The surface we are looking at belongs to a bacterial DUF3151 domain-containing protein. It is a mostly helical face, with aromatic and aliphatic side chains set among serines and other small polar groups, and a loop along one edge. Every structure here was computed, and each effect was judged by how a prediction model scored the interface, with nothing measured in the lab.

The target's sequence: MAKDPSDVSAPDQENAGEGVVLADSSVISALSAQGREHFNDVAKDHLNSPLVWALLAEGALLTGSESSDMAAYSYASTGVFLGRQLLEEAGWEPGDTLLWQHLPNQGLIRAMRARAQAARRLGAEEESTQLWADLEELCPDLPQ

The starting design, a 63-residue minibinder: SDEEEEIIKEFIKLLEKVDNPELVKENYEFYKKHGDTNPFFKRMAKEVKKLLKKFKKEKKKKK

Modelled complex:
């Protein structure tokens, strides 16, 4: 019989704008320690990192050929798939945000952005528009 | 093209090193979905499927 008068529970406002922090910080430390010119060496030891895949995708977009855009789409999508696993591990729930201000979150966010950019280059405009909308909803502090 | 084959080869090599069967499965479903409209993604789906089968085989042997 659930007729208790506990009718209202106050929301936990202590972390209202902080959001979750993904477990994607070890690659940042490795890149800082070895330098970005050693990316290939660092990447091989952090292939479970969304940031690694985002960086691969961004590099492919800079090349700018049709085949490298397909590679970018593939790399970025892999980063997003890994990032969803990290979101689940971090306790993220649909409707929550994922803030750019936390460095370990930037890998997934950049992968989503690269995926949207690649999709548009490949002619998938509706997909790209939806991906940008999803990203803007997820990450309200995304830099311009 | 030869560039596309090299891209697929490198992608599969990286994906295998992640050693994440769920990731391989998600990649397969993704490329299968897109394979109808783009020969590159059709070829990618085929190669990722081979990798997915390889991981299922290796998982059985470890048990």
């Amino acid at each position: 019989m659930a007729k208790d008068p506990s009718d209202v529970s106050a929301p936990d406002q202590e972390n209202a704008g902080e959001g979750v922090v993904l477990a994607d910080s070890s690659v940042i430390s490795a890149l800082s320690a070895q330098g970005r010119e050693h990316f290939n060496d660092v990447a091989k030891d952090h292939l479970n990192s969304p940031l690694v895949w985002a960086l691969l995708a961004e590099g492919a977009l800079l090349t700018g050929s049709e085949s490298s855009d397909m590679a970018a789409y593939s790399y970025a999508s892999t980063g997003v798939f890994l990032g969803r696993q990290l979101l689940e591990e971090a306790g993220w729930e649909p409707g929550d945000t994922l803030l750019w201000q936390h460095l370990p979150n930037q890998g997934l966010i950049r992968a989503m952005r690269a995926r949207a950019q690649a999709a548009r280059r490949l002619g998938a405009e509706e997909e790209s528009t939806q991906l940008w909308a999803d990203l803007e909803e997820l990450c309200p502090d995304l830099p311009q | 093209s030869d560039e596309e084959e090299e891209i697929i080869k490198e992608f599969i090599k990286l994906l295998e090193k992640v050693d994440n069967p769920e990731l391989v499965k998600e990649n397969y479903e993704f490329y299968k979905k897109h394979g109808d409209t783009n020969p590159f993604f059709k070829r990618m789906a085929k190669e990722v499927k081979k990798l997915l089968k390889k991981f299922k085989k290796e998982k059985k042997k470890k048990k």

All three of the binder's helices reached this face. From the first, Ile7 rested on the target's Ser67 and Ala71, and Phe11 sat among its Trp53, Ser74 and Tyr75. The second helix ran along the target's Tyr73, Thr78 and Phe81. From the third, Phe40 met the target's Met70, and Phe41 its Tyr73 and Leu122. Each variant was made from the best design so far, which I'll call the incumbent, and mutations were always in the binder.

Let's begin with E26Y, in the second helix, which was predicted to bind more weakly. Glu26 had leaned on the target's Phe81, and the tyrosine kept that contact while reaching Ser77. However, the binder's Asn27 and Phe30 both came off Phe81, and its His34 lost a hydrogen bond to target Tyr73. The new ring may have crowded its neighbours, and the starting design stayed.

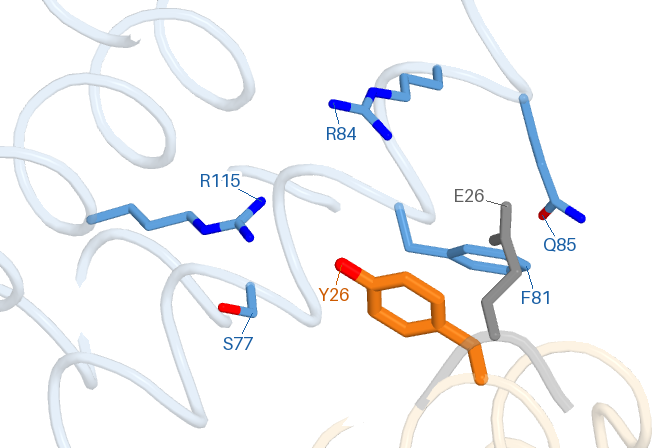
E26Y near target Ser77 and Phe81, with the old side chain in gray, the new one in orange and target residues in blue. Here and below, any dashes link polar atoms that lie close in one sampled model; only those that persist from model to model count as bonds in the text.

Further along that helix, H34Y was inferior by the score. The histidine had hydrogen-bonded to the target's Tyr73, whereas the tyrosine found no lasting partner. Presumably the longer, rigid side chain put its polar group out of position.

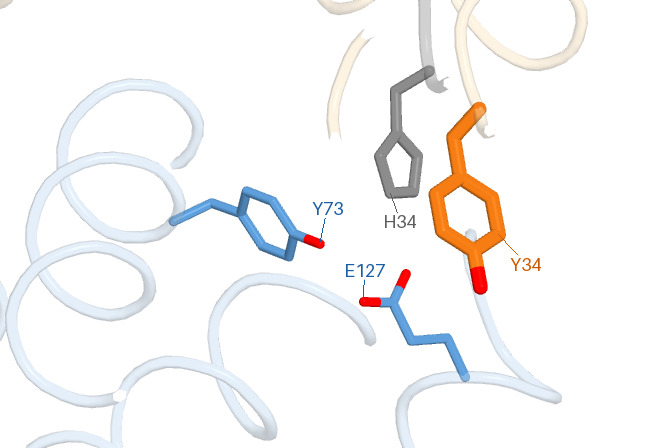
H34Y beside the target's Tyr73 and Glu127.

Next came E22Q, near the start of the second helix, and it was predicted to bind more tightly. Glutamate and glutamine alike only grazed the target's Gln85, so the contacts don't explain the gain, although removing a negative charge may have mattered. This variant became the incumbent.

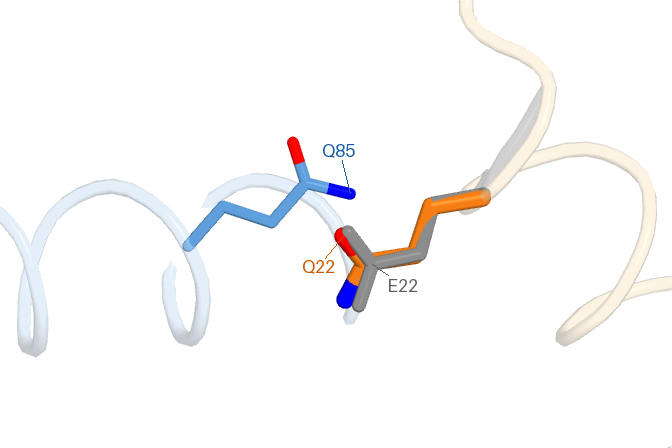
E22Q with the target's Gln85.

N27L, in the middle of that helix, was expected to be a weaker binder. Asn27 had hydrogen-bonded to the target's Thr78 and lain against Phe81. Leucine touched both but could not make the bond, and the binder's Leu23 and Glu26 drew away from Phe81. Either loss could have contributed, and the mutation was set aside.

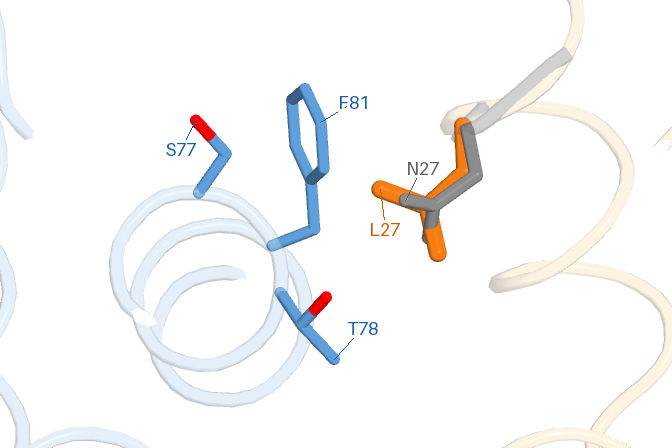
N27L facing target Ser77, Thr78 and Phe81.

One variant changed all three helices, with I7L, L23E and F40L, and was predicted to bind far more weakly. It could not be placed on the target with confidence, so there were no new contacts to read. Leu23 had nestled among the target's Thr78, Phe81 and Leu82, which makes a charge there a natural suspect. But the contacts of binder Ile7 and Phe40 were also at stake, so we can't assign the blame.

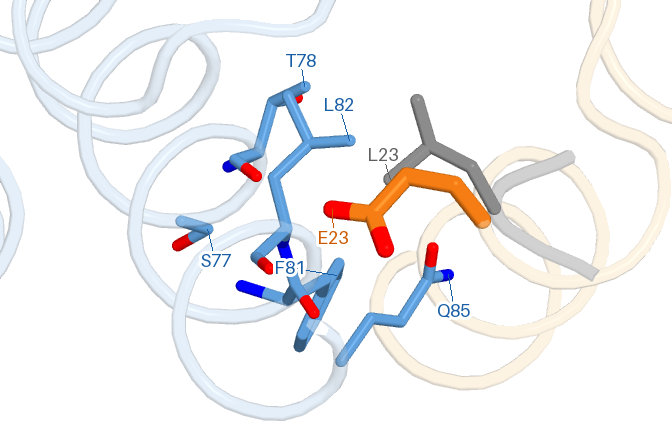
L23E near target Thr78, Phe81 and Leu82, with the variant laid onto the earlier design's pose.

In the first helix, F11Y was predicted to be severely damaging. Phe11 had fitted against the target's Trp53, Ser74 and Tyr75, and with just a hydroxyl added, no reliable arrangement of the complex emerged. That suggests a snug site, with little room for an extra polar group.

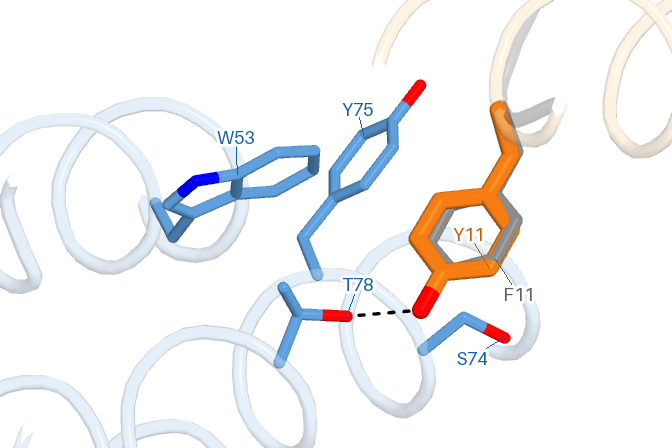
F11Y among the target's Trp53, Ser74 and Tyr75.

The combination of E4A, F11M and Q22Y scored as far inferior, and its position on the target was uncertain. The binder's Glu4 had only brushed target Ser67 and Met70, and its Gln22 had hardly reached Gln85. Trading the well-seated Phe11 ring for flexible methionine therefore seems the likeliest cause, though this variant did not isolate it.

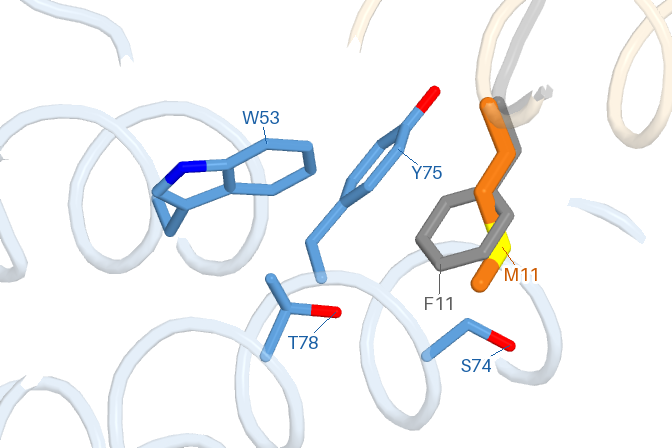
F11M near target Trp53, Ser74 and Tyr75, with the variant superimposed on the earlier design's pose.

With N38V, in the loop between the second and third helices, the design was expected to be a much weaker binder. Asn38 had scarcely touched the target's Met70, yet the variant had no dependable placement. Direct contacts don't account for that. Asparagine often supports turns that branched valine fits poorly, so the binder's own shape may have suffered.

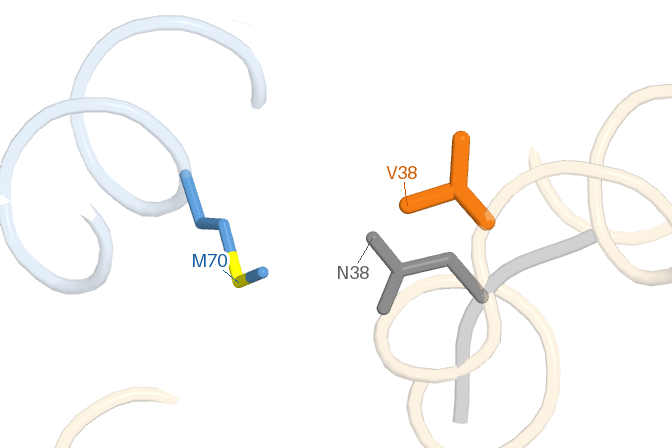
N38V next to the target's Met70.

Back in the first helix, F11I was predicted to bind far more weakly. The seat among target Trp53, Ser74 and Tyr75 gave way to a complex that could not be modelled confidently. Isoleucine is hydrophobic, but it is smaller and branched. Taken with the tyrosine result, this implies that the site preferred a side chain both flat and nonpolar.

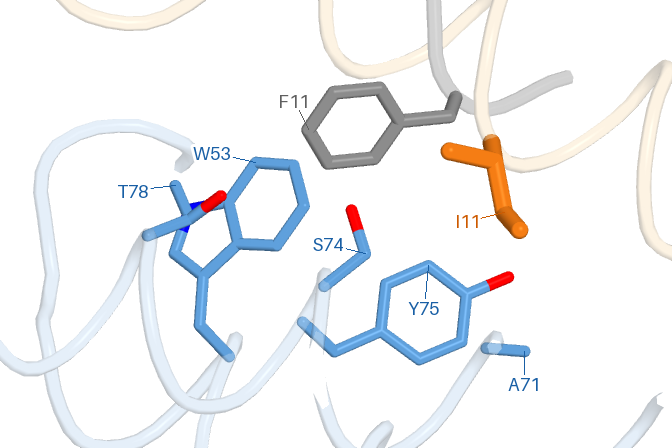
F11I with target Trp53, Ala71, Ser74 and Tyr75.

A turn further on, L15M was inferior by the score. Leu15 had just skimmed the target's Trp53 and Thr78, and methionine settled against both, but the binder's Val18 lost touch with target Asn48. Notice that fuller contact at the mutated position did not make a better design, perhaps because it shifted the end of the helix.

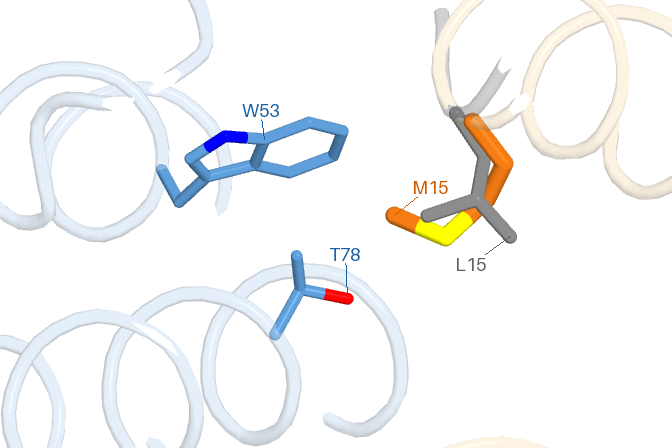
L15M alongside the target's Trp53 and Thr78.

Then K17Y, near the end of that helix, was predicted to be highly damaging. Lys17 had lain against Leu47 in the target's loop, and with tyrosine there was no trustworthy binding geometry. A stiff, bulky ring may suit this edge less well than a flexible, positively charged chain. The incumbent still carried only E22Q.

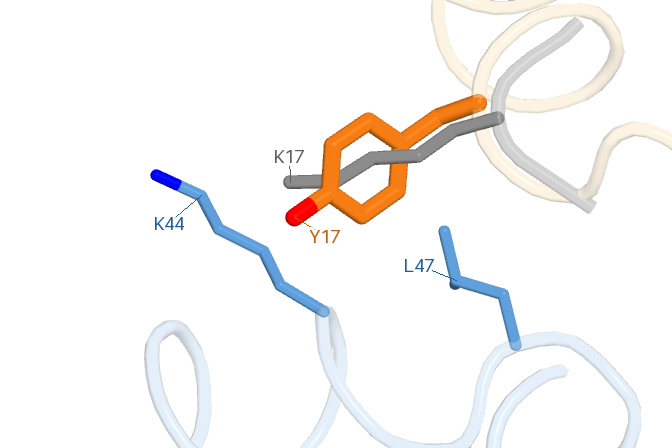
K17Y near the target's Lys44 and Leu47.

H34K, in the second helix, was predicted to bind much more tightly. In the incumbent, His34 made only glancing contact with the target's Tyr73 and Glu127. Lysine lay along Tyr73, hydrogen-bonded to it and formed a salt bridge with Glu127. Its reach and positive charge probably supplied what neither histidine nor tyrosine could. Elsewhere, binder Glu3 gained a hydrogen bond to target Ser67 and binder Val18 met Trp53, while binder Phe30 left Arg115. Lys34 joined Gln22 in the new incumbent.

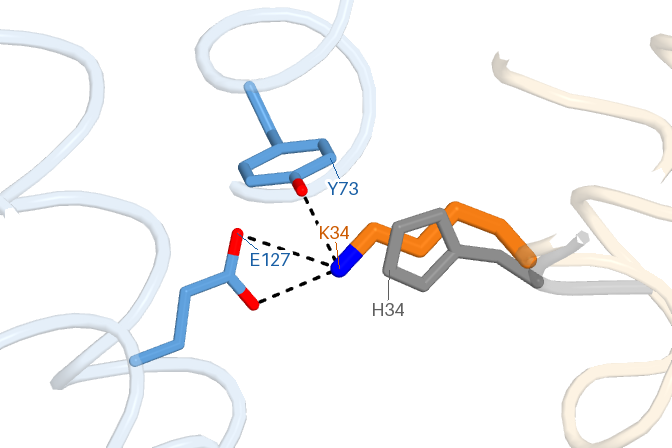
H34K beside the target's Tyr73 and Glu127.

On that background, N27L, Y31F and K61A together were predicted to be advantageous. In the second helix, Leu27 gave up the hydrogen bond to target Thr78 and rested on Thr78 and Phe81. Phe31 stayed against target Ser74 without the tyrosine's bond to its backbone. Position 61, in the third helix, had no steady partner before or after. The binder's Glu4 and Phe41 gained contact with target Met70, while its Val18 left Trp53 and its Leu23 left Phe81.

You'll remember that N27L alone had been inferior. Its companions may have outweighed a cost, or leucine may have fitted better with Phe31 and Lys34 present. We can't separate those possibilities, and all three mutations passed into the incumbent.

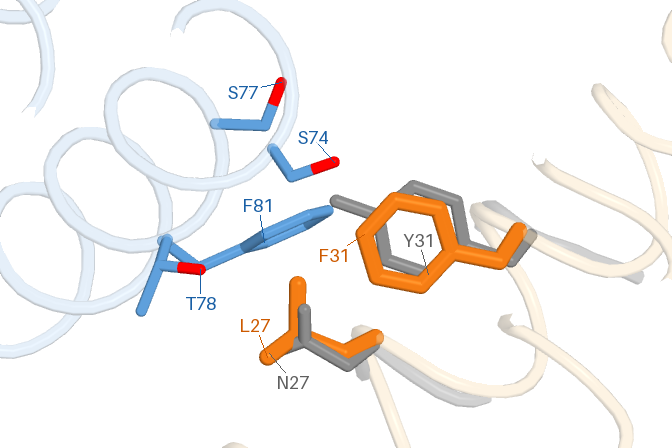
N27L and Y31F opposite target Ser74, Ser77, Thr78 and Phe81.

L14G, in the first helix, was predicted to be tolerated. Leu14 had pressed on the target's Trp53, while glycine came only faintly into contact with Trp53 and Leu47. Meanwhile, binder Phe41 picked up target Leu122. The leucine was apparently dispensable in this background, but a tie did not replace the incumbent.

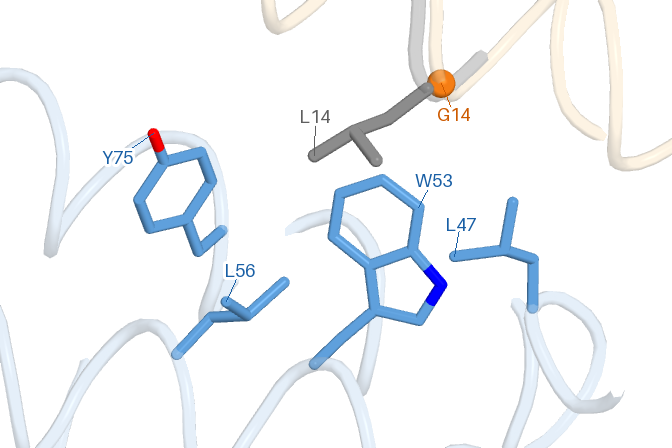
L14G near the target's Leu47, Trp53, Leu56 and Tyr75.

Together, K17R, Q22S and F40A were level with the incumbent by the score and were not kept. Arg17 held on to the target's Leu47 and also reached Lys44, hydrogen-bonding to its backbone. Ser22 still only grazed target Gln85, and Ala40 still touched Met70. The binder's Ile7, Leu15 and Phe41 gained contact with Met70, Trp53 and Leu122 respectively, while its Val18 lost Asn48. Gains and losses may have cancelled.

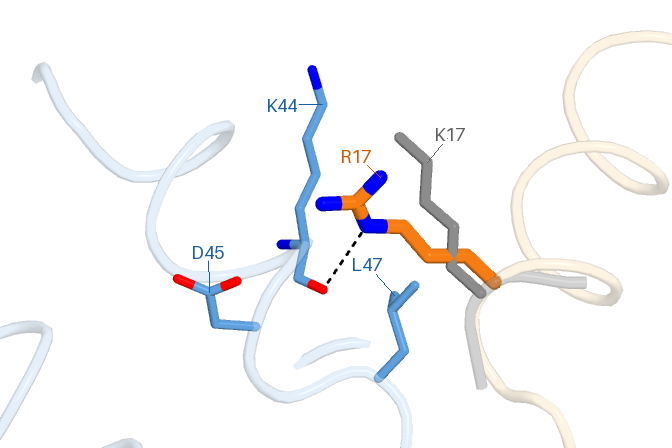
K17R with target Lys44, Asp45 and Leu47.

The variant carrying I7L, N20M and Q22H was expected to bind about as well as the incumbent, which stayed. Leu7 covered the target's Ser67 and Ala71 as isoleucine had. In the binder's first loop, Met20 exchanged hydrogen bonds with target Asn48 and Gln85 for nonpolar contact with Leu82, possibly an even trade. His22 had no consistent partner, and binder Val18 slipped off Asn48. This makes I7L a less likely culprit in its earlier combination, though the background had changed.

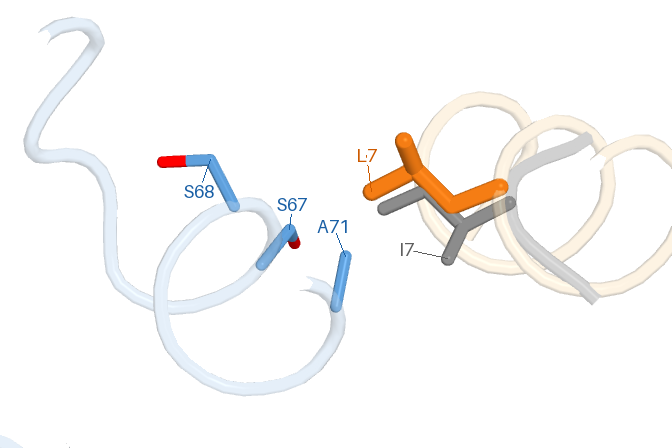
I7L facing the target's Ser67, Ser68 and Ala71.

For E10G, in the first helix, predicted binding was essentially unchanged. Neither residue engaged the target steadily, which probably explains the indifference, although binder Val18 again parted from target Asn48. The incumbent kept its glutamate.

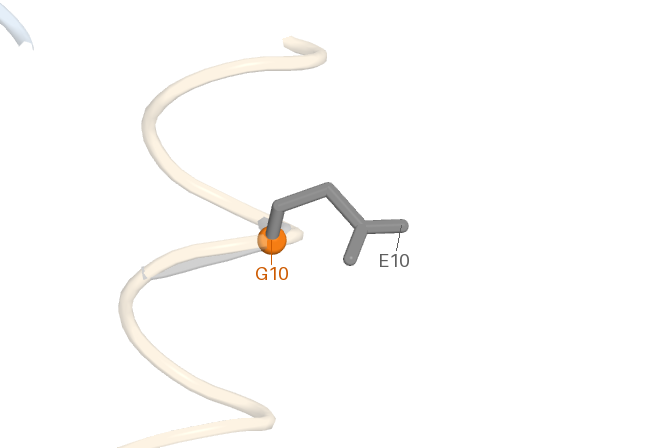
E10G, with no target residue close enough to be drawn.

E26Y then came up again, and this time it was predicted to be tolerated. Tyrosine lay on the target's Phe81 as glutamate had. The binder's Leu27 and Phe30 lost that ring while its Leu23 gained it. Binder Gln22 also formed a hydrogen bond to Gln85, as binder Asn20 lost its bond to Asn48. In both backgrounds, then, tyrosine seemed to compete with its neighbours, perhaps with more compensation here. It was not adopted.

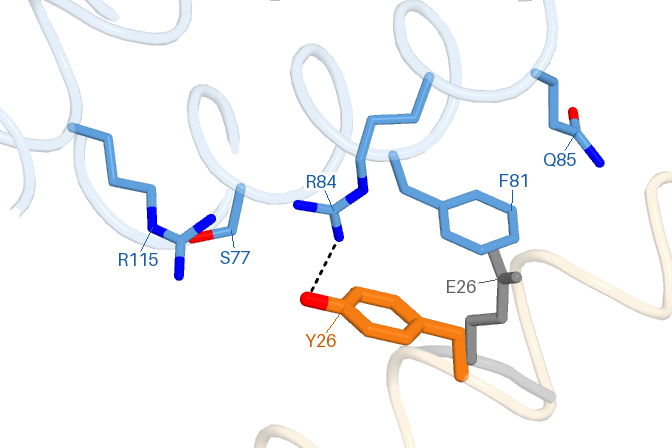
E26Y near target Phe81, Arg84 and Gln85.

One turn along, F30W was neither superior nor inferior by the score. Phe30 had touched the target's Tyr73, Ser77, Phe81 and Arg115. Tryptophan retained Phe81 and Arg115 and hydrogen-bonded to Tyr73, but binder Lys34 lost its own bond to that tyrosine. The binder's Leu27, Phe31 and Phe41 gained Ser77, Tyr73 and Leu122 respectively. The larger ring apparently rearranged the contacts without improving them.

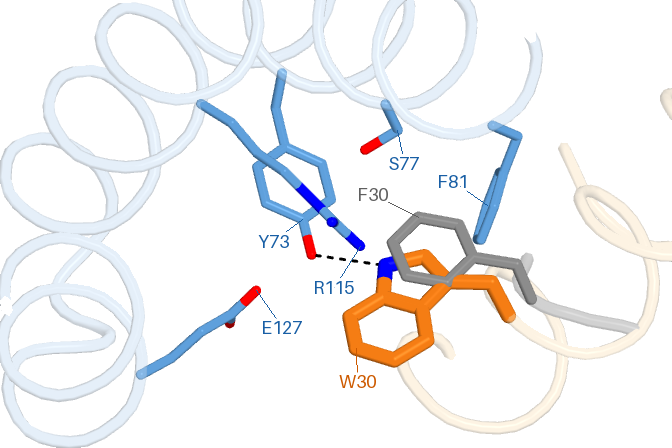
F30W among target Tyr73, Ser77, Phe81 and Arg115.

So the best design overall carried E22Q, N27L, Y31F, H34K and K61A. Its interface was modelled with confidence, and it was predicted to bind far more tightly than the starting design.

Its sequence: SDEEEEIIKEFIKLLEKVDNPQLVKELYEFFKKKGDTNPFFKRMAKEVKKLLKKFKKEKKAKK

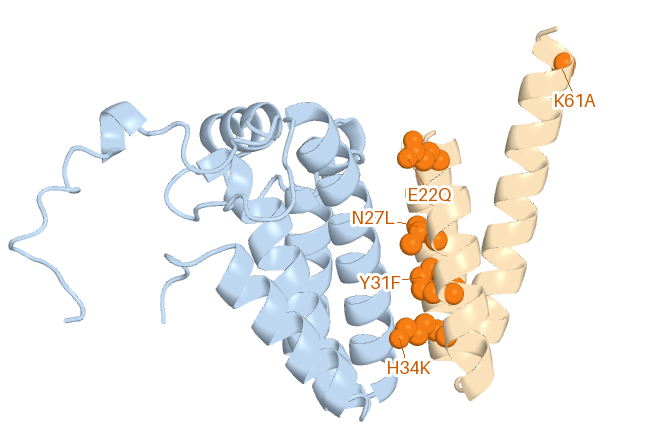
The whole final complex, with the target in pale blue, the binder in pale orange and side chains that differ from the start as orange spheres.

What, then, did this target want from a binder? Most clearly, the predictions favored phenylalanine at position 11, against the target's Trp53, Ser74 and Tyr75, and lysine at 34, long enough to reach its Tyr73 and Glu127. Between them lay a nonpolar strip of binder Leu23, Leu27, Phe30 and Phe31, covering the target helix from Tyr73 to Leu82. Leu27 and Phe31 were favored only as part of a group with Ala61, and position 30 accepted tryptophan too. At the edges, the predictions preferred glutamine over glutamate at 22, asparagine over valine at 38, and a flexible, positive side chain at 17.

They argued against tyrosine or isoleucine at 11, tyrosine at 17 or 34, methionine at 15 and, less certainly, a negative charge at 23. Binder positions 7, 10, 14, 20 and 40 had some latitude, though that appeared only in the improved design, and for several only in combination. Extra bulk at 26 brought no predicted benefit, apparently because the target's Phe81 was already well covered by the side chains around it.